# Designing a nanobody against 4-hydroxybenzoyl-CoA thioesterase

The target is a 4-hydroxybenzoyl-CoA thioesterase from Sporocytophaga, possibly one domain of the full protein. The binder is a 119-residue nanobody, numbered sequentially along its chain.

Target: MGIVWHGNYLKFFEDGRDAFGKEFDLDFVELYSSQGYLTPLVTANCDYKRPLRLQEKAIVETTFVPTEAAKIIFDYKIYRDTPQGRELLTTGKTIQVFLKDGELSITNPDCYQQWKEKWLYKKG

Starting nanobody: QVQLQESGGGLVQAGGSLRLSCAASGSDFSSYYMGWYRQAPGKLRELVAAIYTSNGPIYADSVKGRFTISRDNAKNTVYLQMNSLKAEDTAVYYCNAFQLRFPGRSNYWGQGTQVTVSS

In silico complex, binder last:
């Protein structure tokens, strides 16, 4: 049975974050280069409801979860489309934090704060 | 898909109060940034209030101190308590559910409820 190895789903989440970042102008490379922040993952959870087969195409739905904490939280849903409708295969969550000079930041970087202001309630 | 249904609008005298409700259908209500917008005749739709958590509501300057937004995640409902109403508050009020999500739809709107404040 050609089933996708479960470690590949973390890679799917990364692909989802990259696509999200392109859509909503959240550029982690710019955050590092302009303000010196790294954004490592500290949590990655995955709930495998149904397997994905190797030849199947999947849709990775990536949702930003707002928080006041200095964290970047994403929820994920992975679907496949079938003739009978969209089928949920996997759910997940990742949490990133901000490191600067090797230390955890407890405040939001200015770029991130400006991004949240623009997209969370000035959206128009 | 999310569907939103506003209620609680109506005619009220200046200085009076109204409470708007917006019932949301669908899962994941707690993950949405919920808001009330309004549109008066001849004007663009404007943000009135928005809320994600109880500790972080935002308000337009014109309604601060008079309006309170709140949410009940167990009932999938967001509320707007409107006190000390003025004629300038007359508008159609729209409930909004917003999620930064890709791919997929980021915004859902209700059909609106009319609030009319008589002087």
């Amino acid at each position: 049975m050609g089933i996708v190895w479960h470690g590949n789903y973390l890679k799917f989440f990364e692909d989802g974050r990259d696509a999200f970042g392109k859509e909503f102008d959240l550029d982690f490379v710019e955050l590092y280069s302009s303000q010196g922040y790294l954004t490592p993952l500290v949590t990655a959870n995955c709930d495998y409801k149904r397997p994905l087969r190797l030849q199947e195409k999947a849709i990775v739905e990536t949702t930003f979860v707002p928080t006041e904490a200095a964290k970047i939280i994403f929820d994920y849903k992975i679907y496949r489309d079938t003739p009978q409708g969209r089928e949920l295969l996997t759910t997940g969550k990742t949490i990133q934090v901000f490191l600067k000079d090797g230390e955890l930041s407890i405040t939001n970087p200015d770029c991130y704060q400006q991004w949240k202001e623009k997209w969370l309630y000035k959206k128009g | 898909q999310v569907q939103l249904q506003e209620s609680g609008g109506g005619l009220v005298q200046a200085g009076g109060s109204l409470r708007l409700s917006c019932a949301a259908s669908g899962s994941d209500f707690s993950s949405y940034y919920m808001g009330w917008y309004r549109q008066a005749p001849g004007k663009l739709r404007e943000l009135v209030a928005a809320i994600y958590t109880s500790n972080g509501p935002i308000y337009a300057d014109s309604v601060k101190g008079r309006f309170t937004i709140s949410r009940d995640n167990a009932k999938n409902t967001v509320y707007l308590q409107m006190n000390s109403l003025k004629a300038e508050d007359t508008a159609v009020y729209y409930c909004n559910a917003f999620q930064l999500r890709f791919p997929g739809r980021s915004n859902y709107w209700g059909q609106g409820t009319q609030v009319t404040v008589s002087s």

The target site spans helical residues around Phe20 and Trp119, a strand from Val60 to Phe64, and nearby loops. The nanobody's CDR3 loop lies against the helices and strand, with CDR1 and CDR2 alongside.

All structures and mutation effects here come from computer prediction, not measurement. Each variant is built on and compared with the reference, the best design so far.

## Y52F + S54D

How does changing these CDR2 residues affect the ranking?

Prediction: The variant ranks higher and becomes the reference. Without its hydroxyl, binder residue 52 keeps target Pro66 and adds Val65, a plausible nonpolar match. Position 54 makes no steady contact before or after, and binder Arg101 loses its salt bridge to target Glu61. Neither mutation can be credited alone.

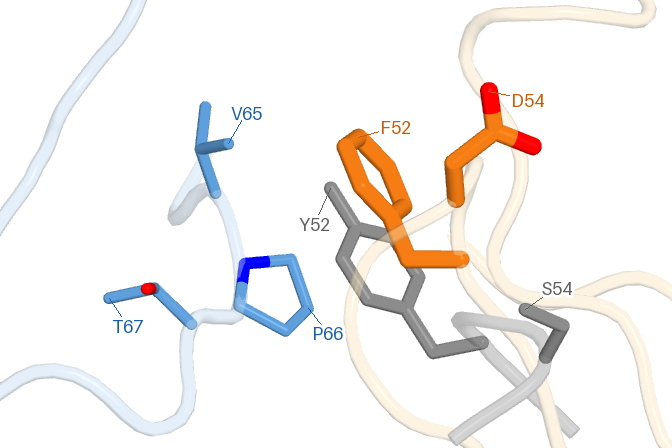
Y52F + S54D near target Val65, Pro66 and Thr67, with old side chains gray, new ones orange and target residues blue. These views use one predicted model apiece and draw its polar contacts as dashes; only those that persist from model to model count as bonds in the text.

## D28E + Q99W

What follows from larger side chains in CDR1 and CDR3?

Prediction: The variant scores far below the reference. Binder Asp28 had formed a salt bridge with target Lys77, and Gln99 had rested against target Thr63. The variant cannot be placed reliably, so crowding by tryptophan is only a guess.

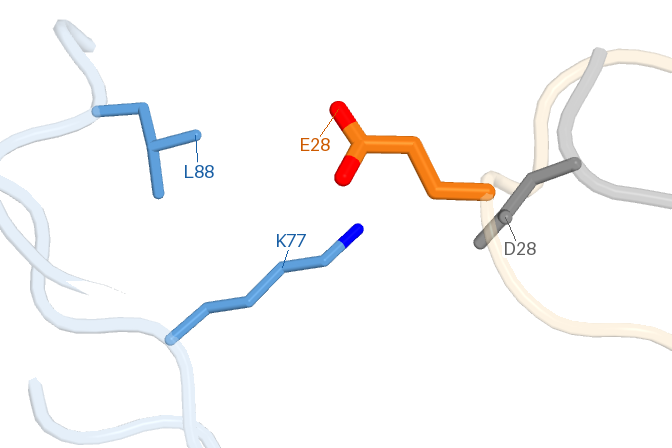
D28E near target Lys77 and Leu88.

## L100K + R101L

What if the charge moves one position along CDR3?

Prediction: The pair ranks much lower, with no dependable binding geometry. Binder Leu100 had sat among target Phe20, Phe24, Phe64, Trp115, Trp119 and Leu120, while Arg101 lay against target Glu61 and Thr63. Burying lysine in that hydrophobic pocket is probably costly, though R101L may contribute.

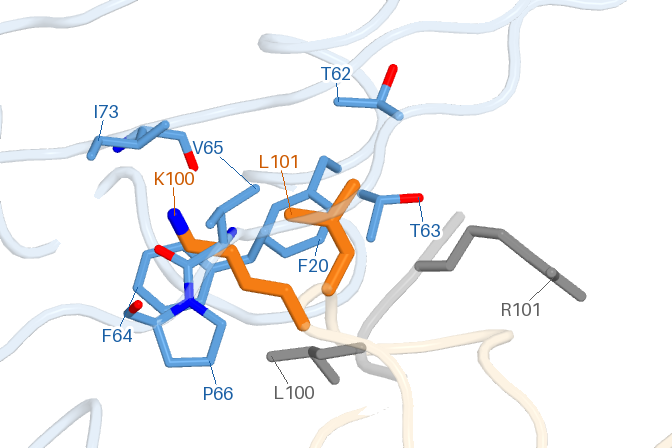
L100K + R101L laid onto the earlier design's pose, near target Phe20, Thr62, Thr63 and Phe64.

## P103G

How does glycine compare with proline in CDR3?

Prediction: It scores far below the reference. Binder Pro103 had leaned on target Glu61. The backbones of Gly103 and Gly104 now hydrogen-bond to target Glu23, and binder Arg101 regains its salt bridge. These gains do not explain the drop, which may reflect lost loop rigidity.

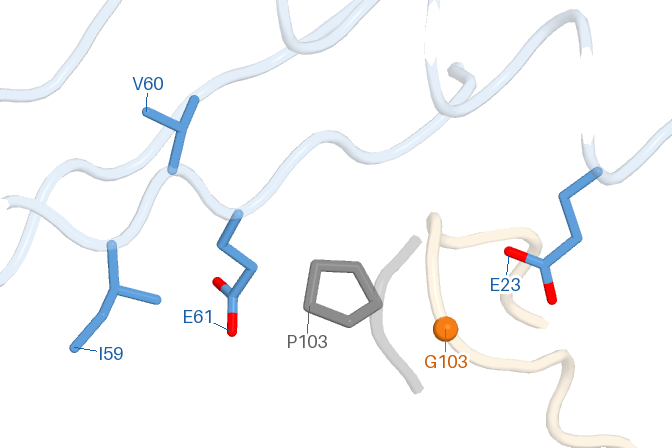
P103G near target Glu23, Val60 and Glu61.

## F98L + F102Y

What happens when both CDR3 phenylalanines are replaced?

Prediction: The variant ranks about level, and the reference stays. Binder Tyr102 keeps phenylalanine's contacts with target Ala19, Phe20 and Glu23, and its backbone hydrogen bond to Thr62. Binder Leu98 retains target Leu120 but releases Lys123, which also loses its hydrogen bonds from binder Tyr37 and Asn96. Those bonds may be dispensable.

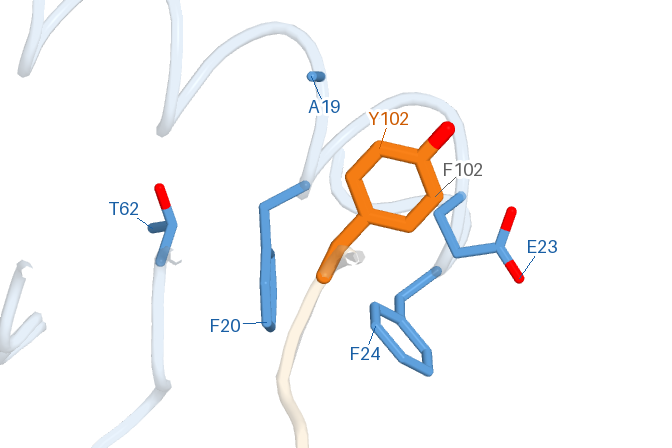
F102Y near target Ala19, Phe20, Glu23 and Thr62.

## N107Q

What does a longer amide do late in CDR3?

Prediction: It is expected to diminish binding. Binder Asn107 only grazed target Lys123, and glutamine finds no steady partner. Binder Asn96 also loses Lys123 and Pro103 leaves target Glu61, suggesting that the loop shifts.

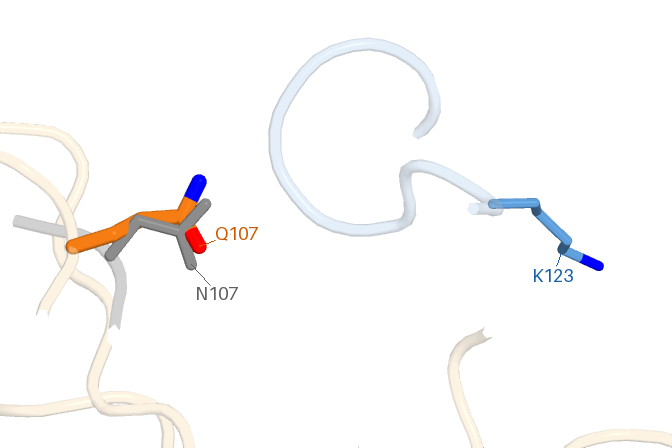
N107Q near target Lys123.

## F102P

How does proline fare at this CDR3 position?

Prediction: It ranks lower. Binder Pro102 touches target Phe20, Glu23 and Phe24, but loses Ala19 and the backbone hydrogen bond to Thr62. Proline has no backbone NH to donate, which probably disrupts pairing with the target strand.

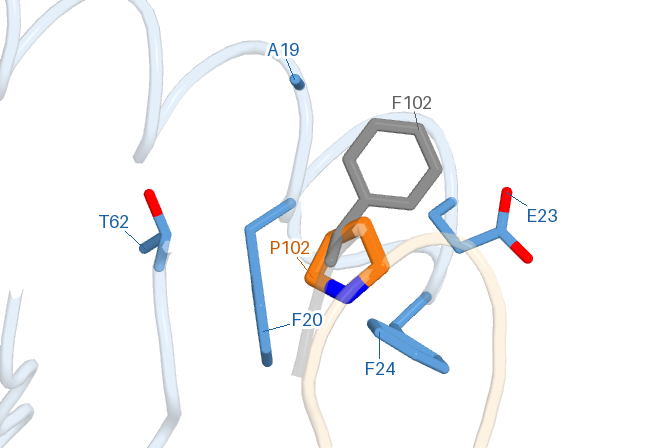
F102P near target Ala19, Phe20, Phe24 and Thr62.

## N96W

What is the effect of tryptophan at the base of CDR3?

Prediction: The variant scores below the reference. Binder Asn96 had hydrogen-bonded to target Lys123, whereas tryptophan makes no lasting contact. Binder Tyr37 and Phe98 lose that lysine too, so the bulky ring may disturb its neighbors.

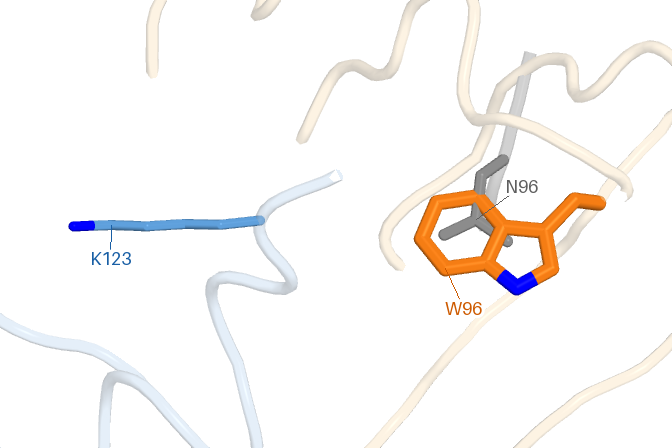
N96W near target Lys123.

## N55Y + L100I

How do an aromatic in CDR2 and isoleucine in CDR3 combine?

Prediction: The ranking is essentially unchanged, so neither is kept. Binder Asn55 only brushed target Pro66 and Thr67, while tyrosine rests on both and reaches Glu68 and Leu120. Binder Ile100 stays in the pocket but loses target Trp115. The effects may be small or may cancel.

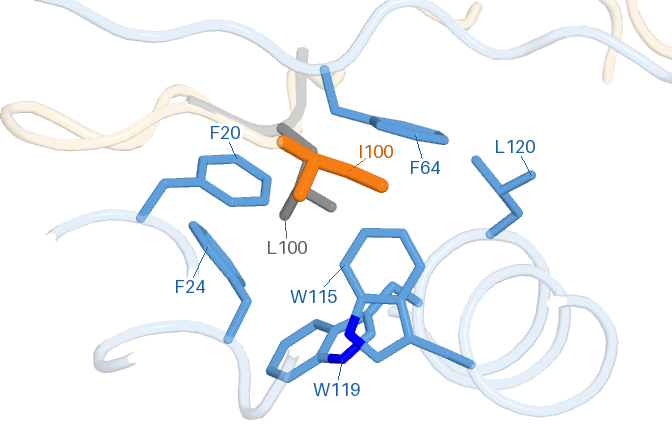
L100I near target Phe20, Phe24, Trp115 and Trp119.

## F102Y + P103G

What do these CDR3 mutations do together?

Prediction: They rank lower. Binder Tyr102 again preserves phenylalanine's contacts, while Gly103 trades proline's contact with target Glu61 for a backbone hydrogen bond to Glu23. Since P103G also fell alone, and further, glycine is the likely cause.

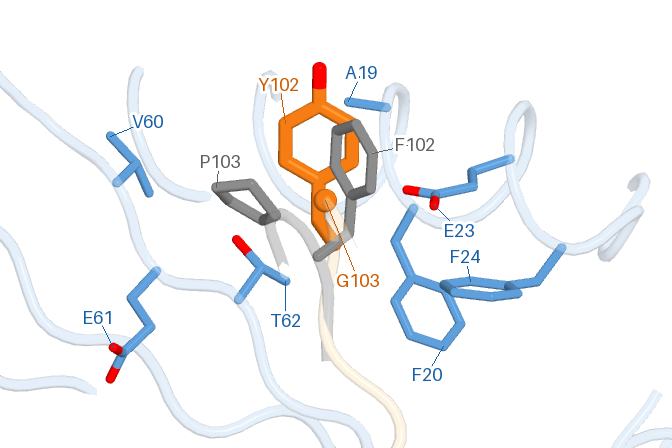
F102Y + P103G near target Phe20, Glu23, Glu61 and Thr62.

## Y33F

What does removing a hydroxyl in CDR1 do?

Prediction: It is expected to boost binding, and Y33F joins the reference. Binder Phe33 keeps target Pro66 and Tyr121 and adds Leu120, while binder Arg101 recovers its salt bridge to target Glu61. A plain ring probably suits this largely nonpolar patch better.

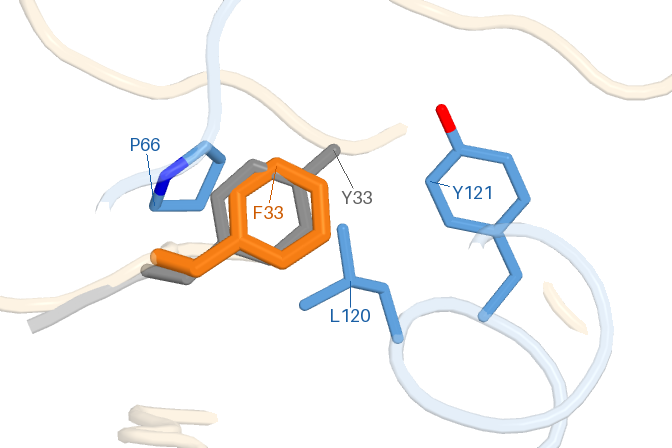
Y33F near target Pro66, Leu120 and Tyr121.

## S31T

How does an extra methyl group in CDR1 fare?

Prediction: The variant scores below the reference. Binder Ser31 had no steady partner, and threonine just reaches target Asp75. Binder Phe33 loses target Tyr121, and Arg105 loses its hydrogen bond to the backbone of target Lys123. The local contacts do not explain these distant losses.

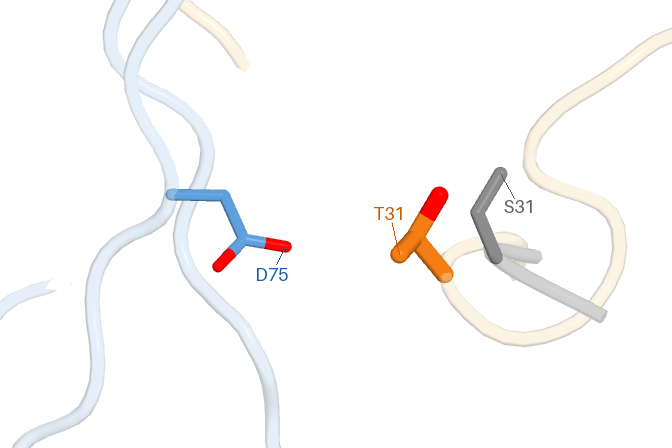
S31T near target Asp75.

## F52Y + F98P

What comes of restoring the CDR2 tyrosine while adding a CDR3 proline?

Prediction: The pair ranks lower. Binder Tyr52 gives up target Val65 but hydrogen-bonds to Glu68 and Tyr121. Where binder Phe98 had pressed against target Leu120 and Lys123, proline makes only glancing contact, and neighboring Gln99 leaves target Thr63. Proline may distort the loop, but either mutation could be responsible.

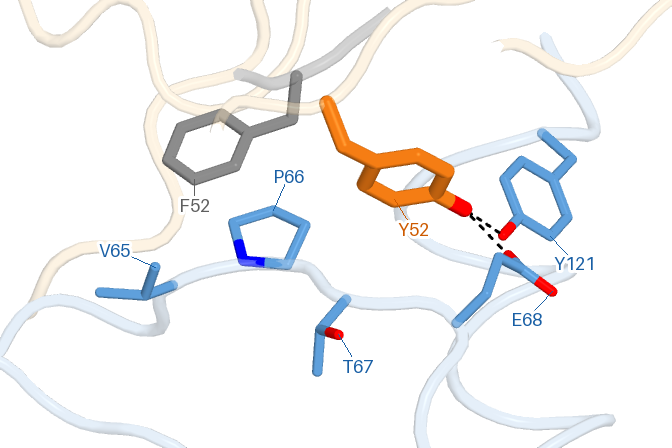
F52Y near target Val65, Pro66, Glu68 and Tyr121.

## L100I + N107D

How does CDR3 respond to isoleucine paired with aspartate?

Prediction: The variant falls far below the reference. Binder Ile100 keeps leucine's pocket contacts and backbone bond, but Asp107 loses asparagine's contact with target Lys123 despite their opposite charges. The earlier level result with L100I and the drop with N107Q cast suspicion on position 107, without isolating it.

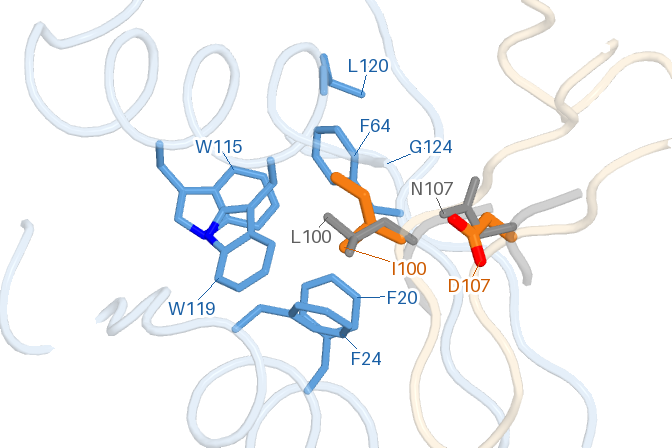
L100I + N107D near target Phe20, Phe64, Trp119 and Gly124.

## N96I + R105P

What happens when these polar CDR3 residues become nonpolar?

Prediction: The variant ranks much lower. Binder Asn96 had hydrogen-bonded to target Lys123, while Arg105 had bonded to that lysine's backbone and lain against target Phe24. Neither replacement holds a contact, and binder Phe33 and Phe98 lose packing too, suggesting a wider loosening.

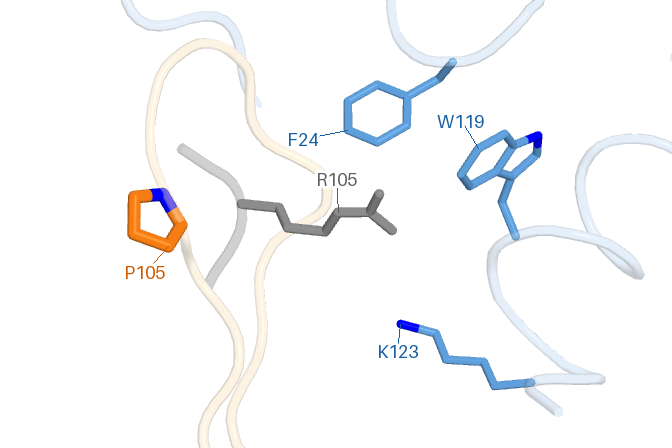
R105P near target Phe24, Trp119 and Lys123.

## N96Y + L100I

Where does CDR3 tyrosine with isoleucine rank?

Prediction: It scores far below the reference, and its placement is too uncertain to read contacts. Binder Asn96 had bonded to target Lys123, and Leu100 had filled the pocket. As with N96W, a large ring may fit poorly at position 96, though L100I could share the cost.

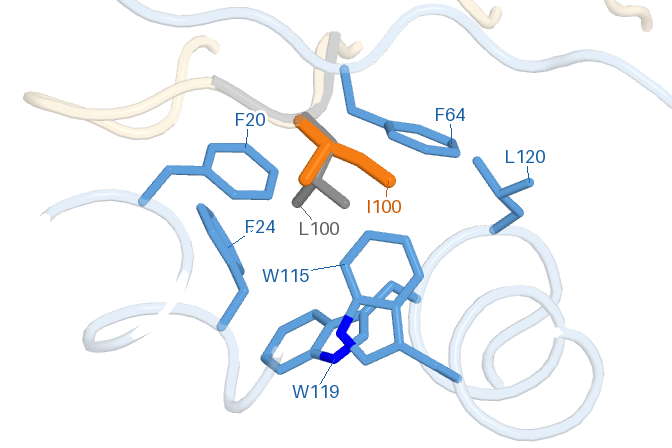
L100I near target Phe20, Phe24, Phe64 and Trp119.

## S31T + F98T

What do threonines in both CDR1 and CDR3 do?

Prediction: They are expected to boost binding greatly, and both enter the reference. Binder residue 31, previously without a steady partner, now rests on target Thr63. Binder residue 98 moves from target Leu120 and Lys123 to Lys122. In the binder framework, Tyr37 switches its hydrogen bond from target Lys123 to the backbone of Lys122, and Arg45 meets target Gly124.

S31T alone ranked lower, so F98T makes the difference here, perhaps by leaving room for the target's tail to resettle. Whether it needs Thr31 is untested.

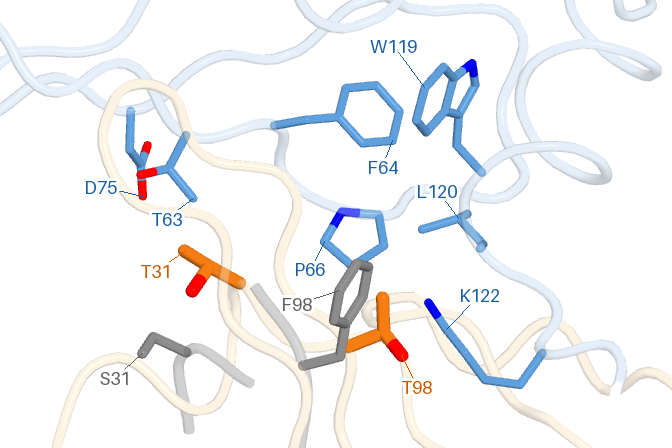
S31T + F98T near target Thr63, Leu120 and Lys122.

## F102R

How does a positive charge fare at this CDR3 position?

Prediction: It scores about the same, and the reference is retained. Binder Arg102 keeps target Ala19, Phe20 and the backbone bond to Thr62, and forms a salt bridge with Glu23. Binder Arg105 loses its own bridge to that glutamate, so the exchange may bring no net gain.

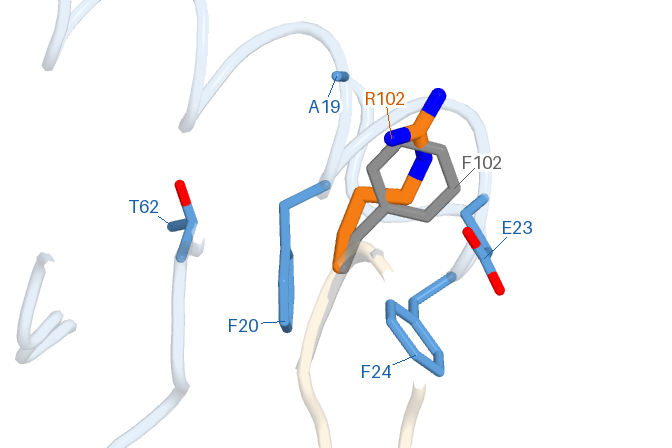
F102R near target Ala19, Phe20, Glu23 and Thr62.

## The final design

The best design carries S31T + Y33F + Y52F + S54D + F98T. It ranks far above the start, with a confidently predicted interface.

Final nanobody: QVQLQESGGGLVQAGGSLRLSCAASGSDFSTYFMGWYRQAPGKLRELVAAIFTDNGPIYADSVKGRFTISRDNAKNTVYLQMNSLKAEDTAVYYCNATQLRFPGRSNYWGQGTQVTVSS

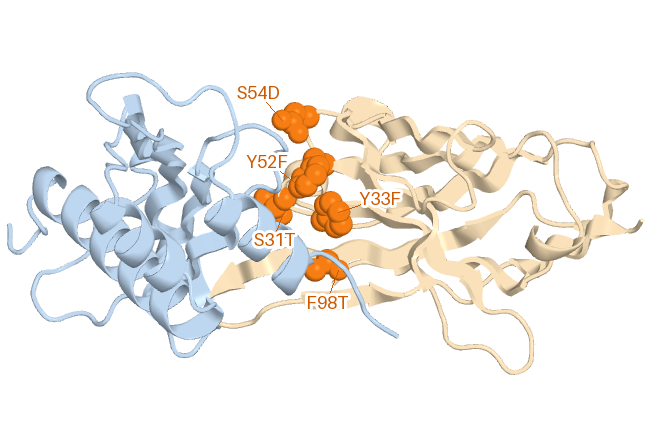
The final complex, with the target pale blue, the binder pale orange and side chains that differ from the start as orange spheres.

## What this target wants

The predictions favor a CDR3 that pairs with the backbone of target Thr62 and Phe64 and puts a hydrophobic side chain in the adjoining pocket. Leucine fills that role at binder position 100, where isoleucine is sometimes tolerated. Position 102 accepts phenylalanine, tyrosine or arginine, and position 103 prefers proline to glycine. In the final model, binder Asp28, Arg101 and Arg105 pair with target Lys77, Glu61 and Glu23, respectively.

Around target Pro66 and Leu120, the predictions favor phenylalanine at binder position 33, and at 52 together with Asp54, which ends up hydrogen-bonded to target Thr67 and Glu68. They favor Thr31 and Thr98 as a pair, with the binder framework meeting target Lys122.

They disfavor proline at binder position 102, glycine at 103, and the tested replacements for Asn96 and Asn107. Lysine at 100 and proline at 98 or 105 are also suspect, though tested only alongside other mutations. Extra hydrogen bonds or salt bridges alone do not reliably raise the ranking.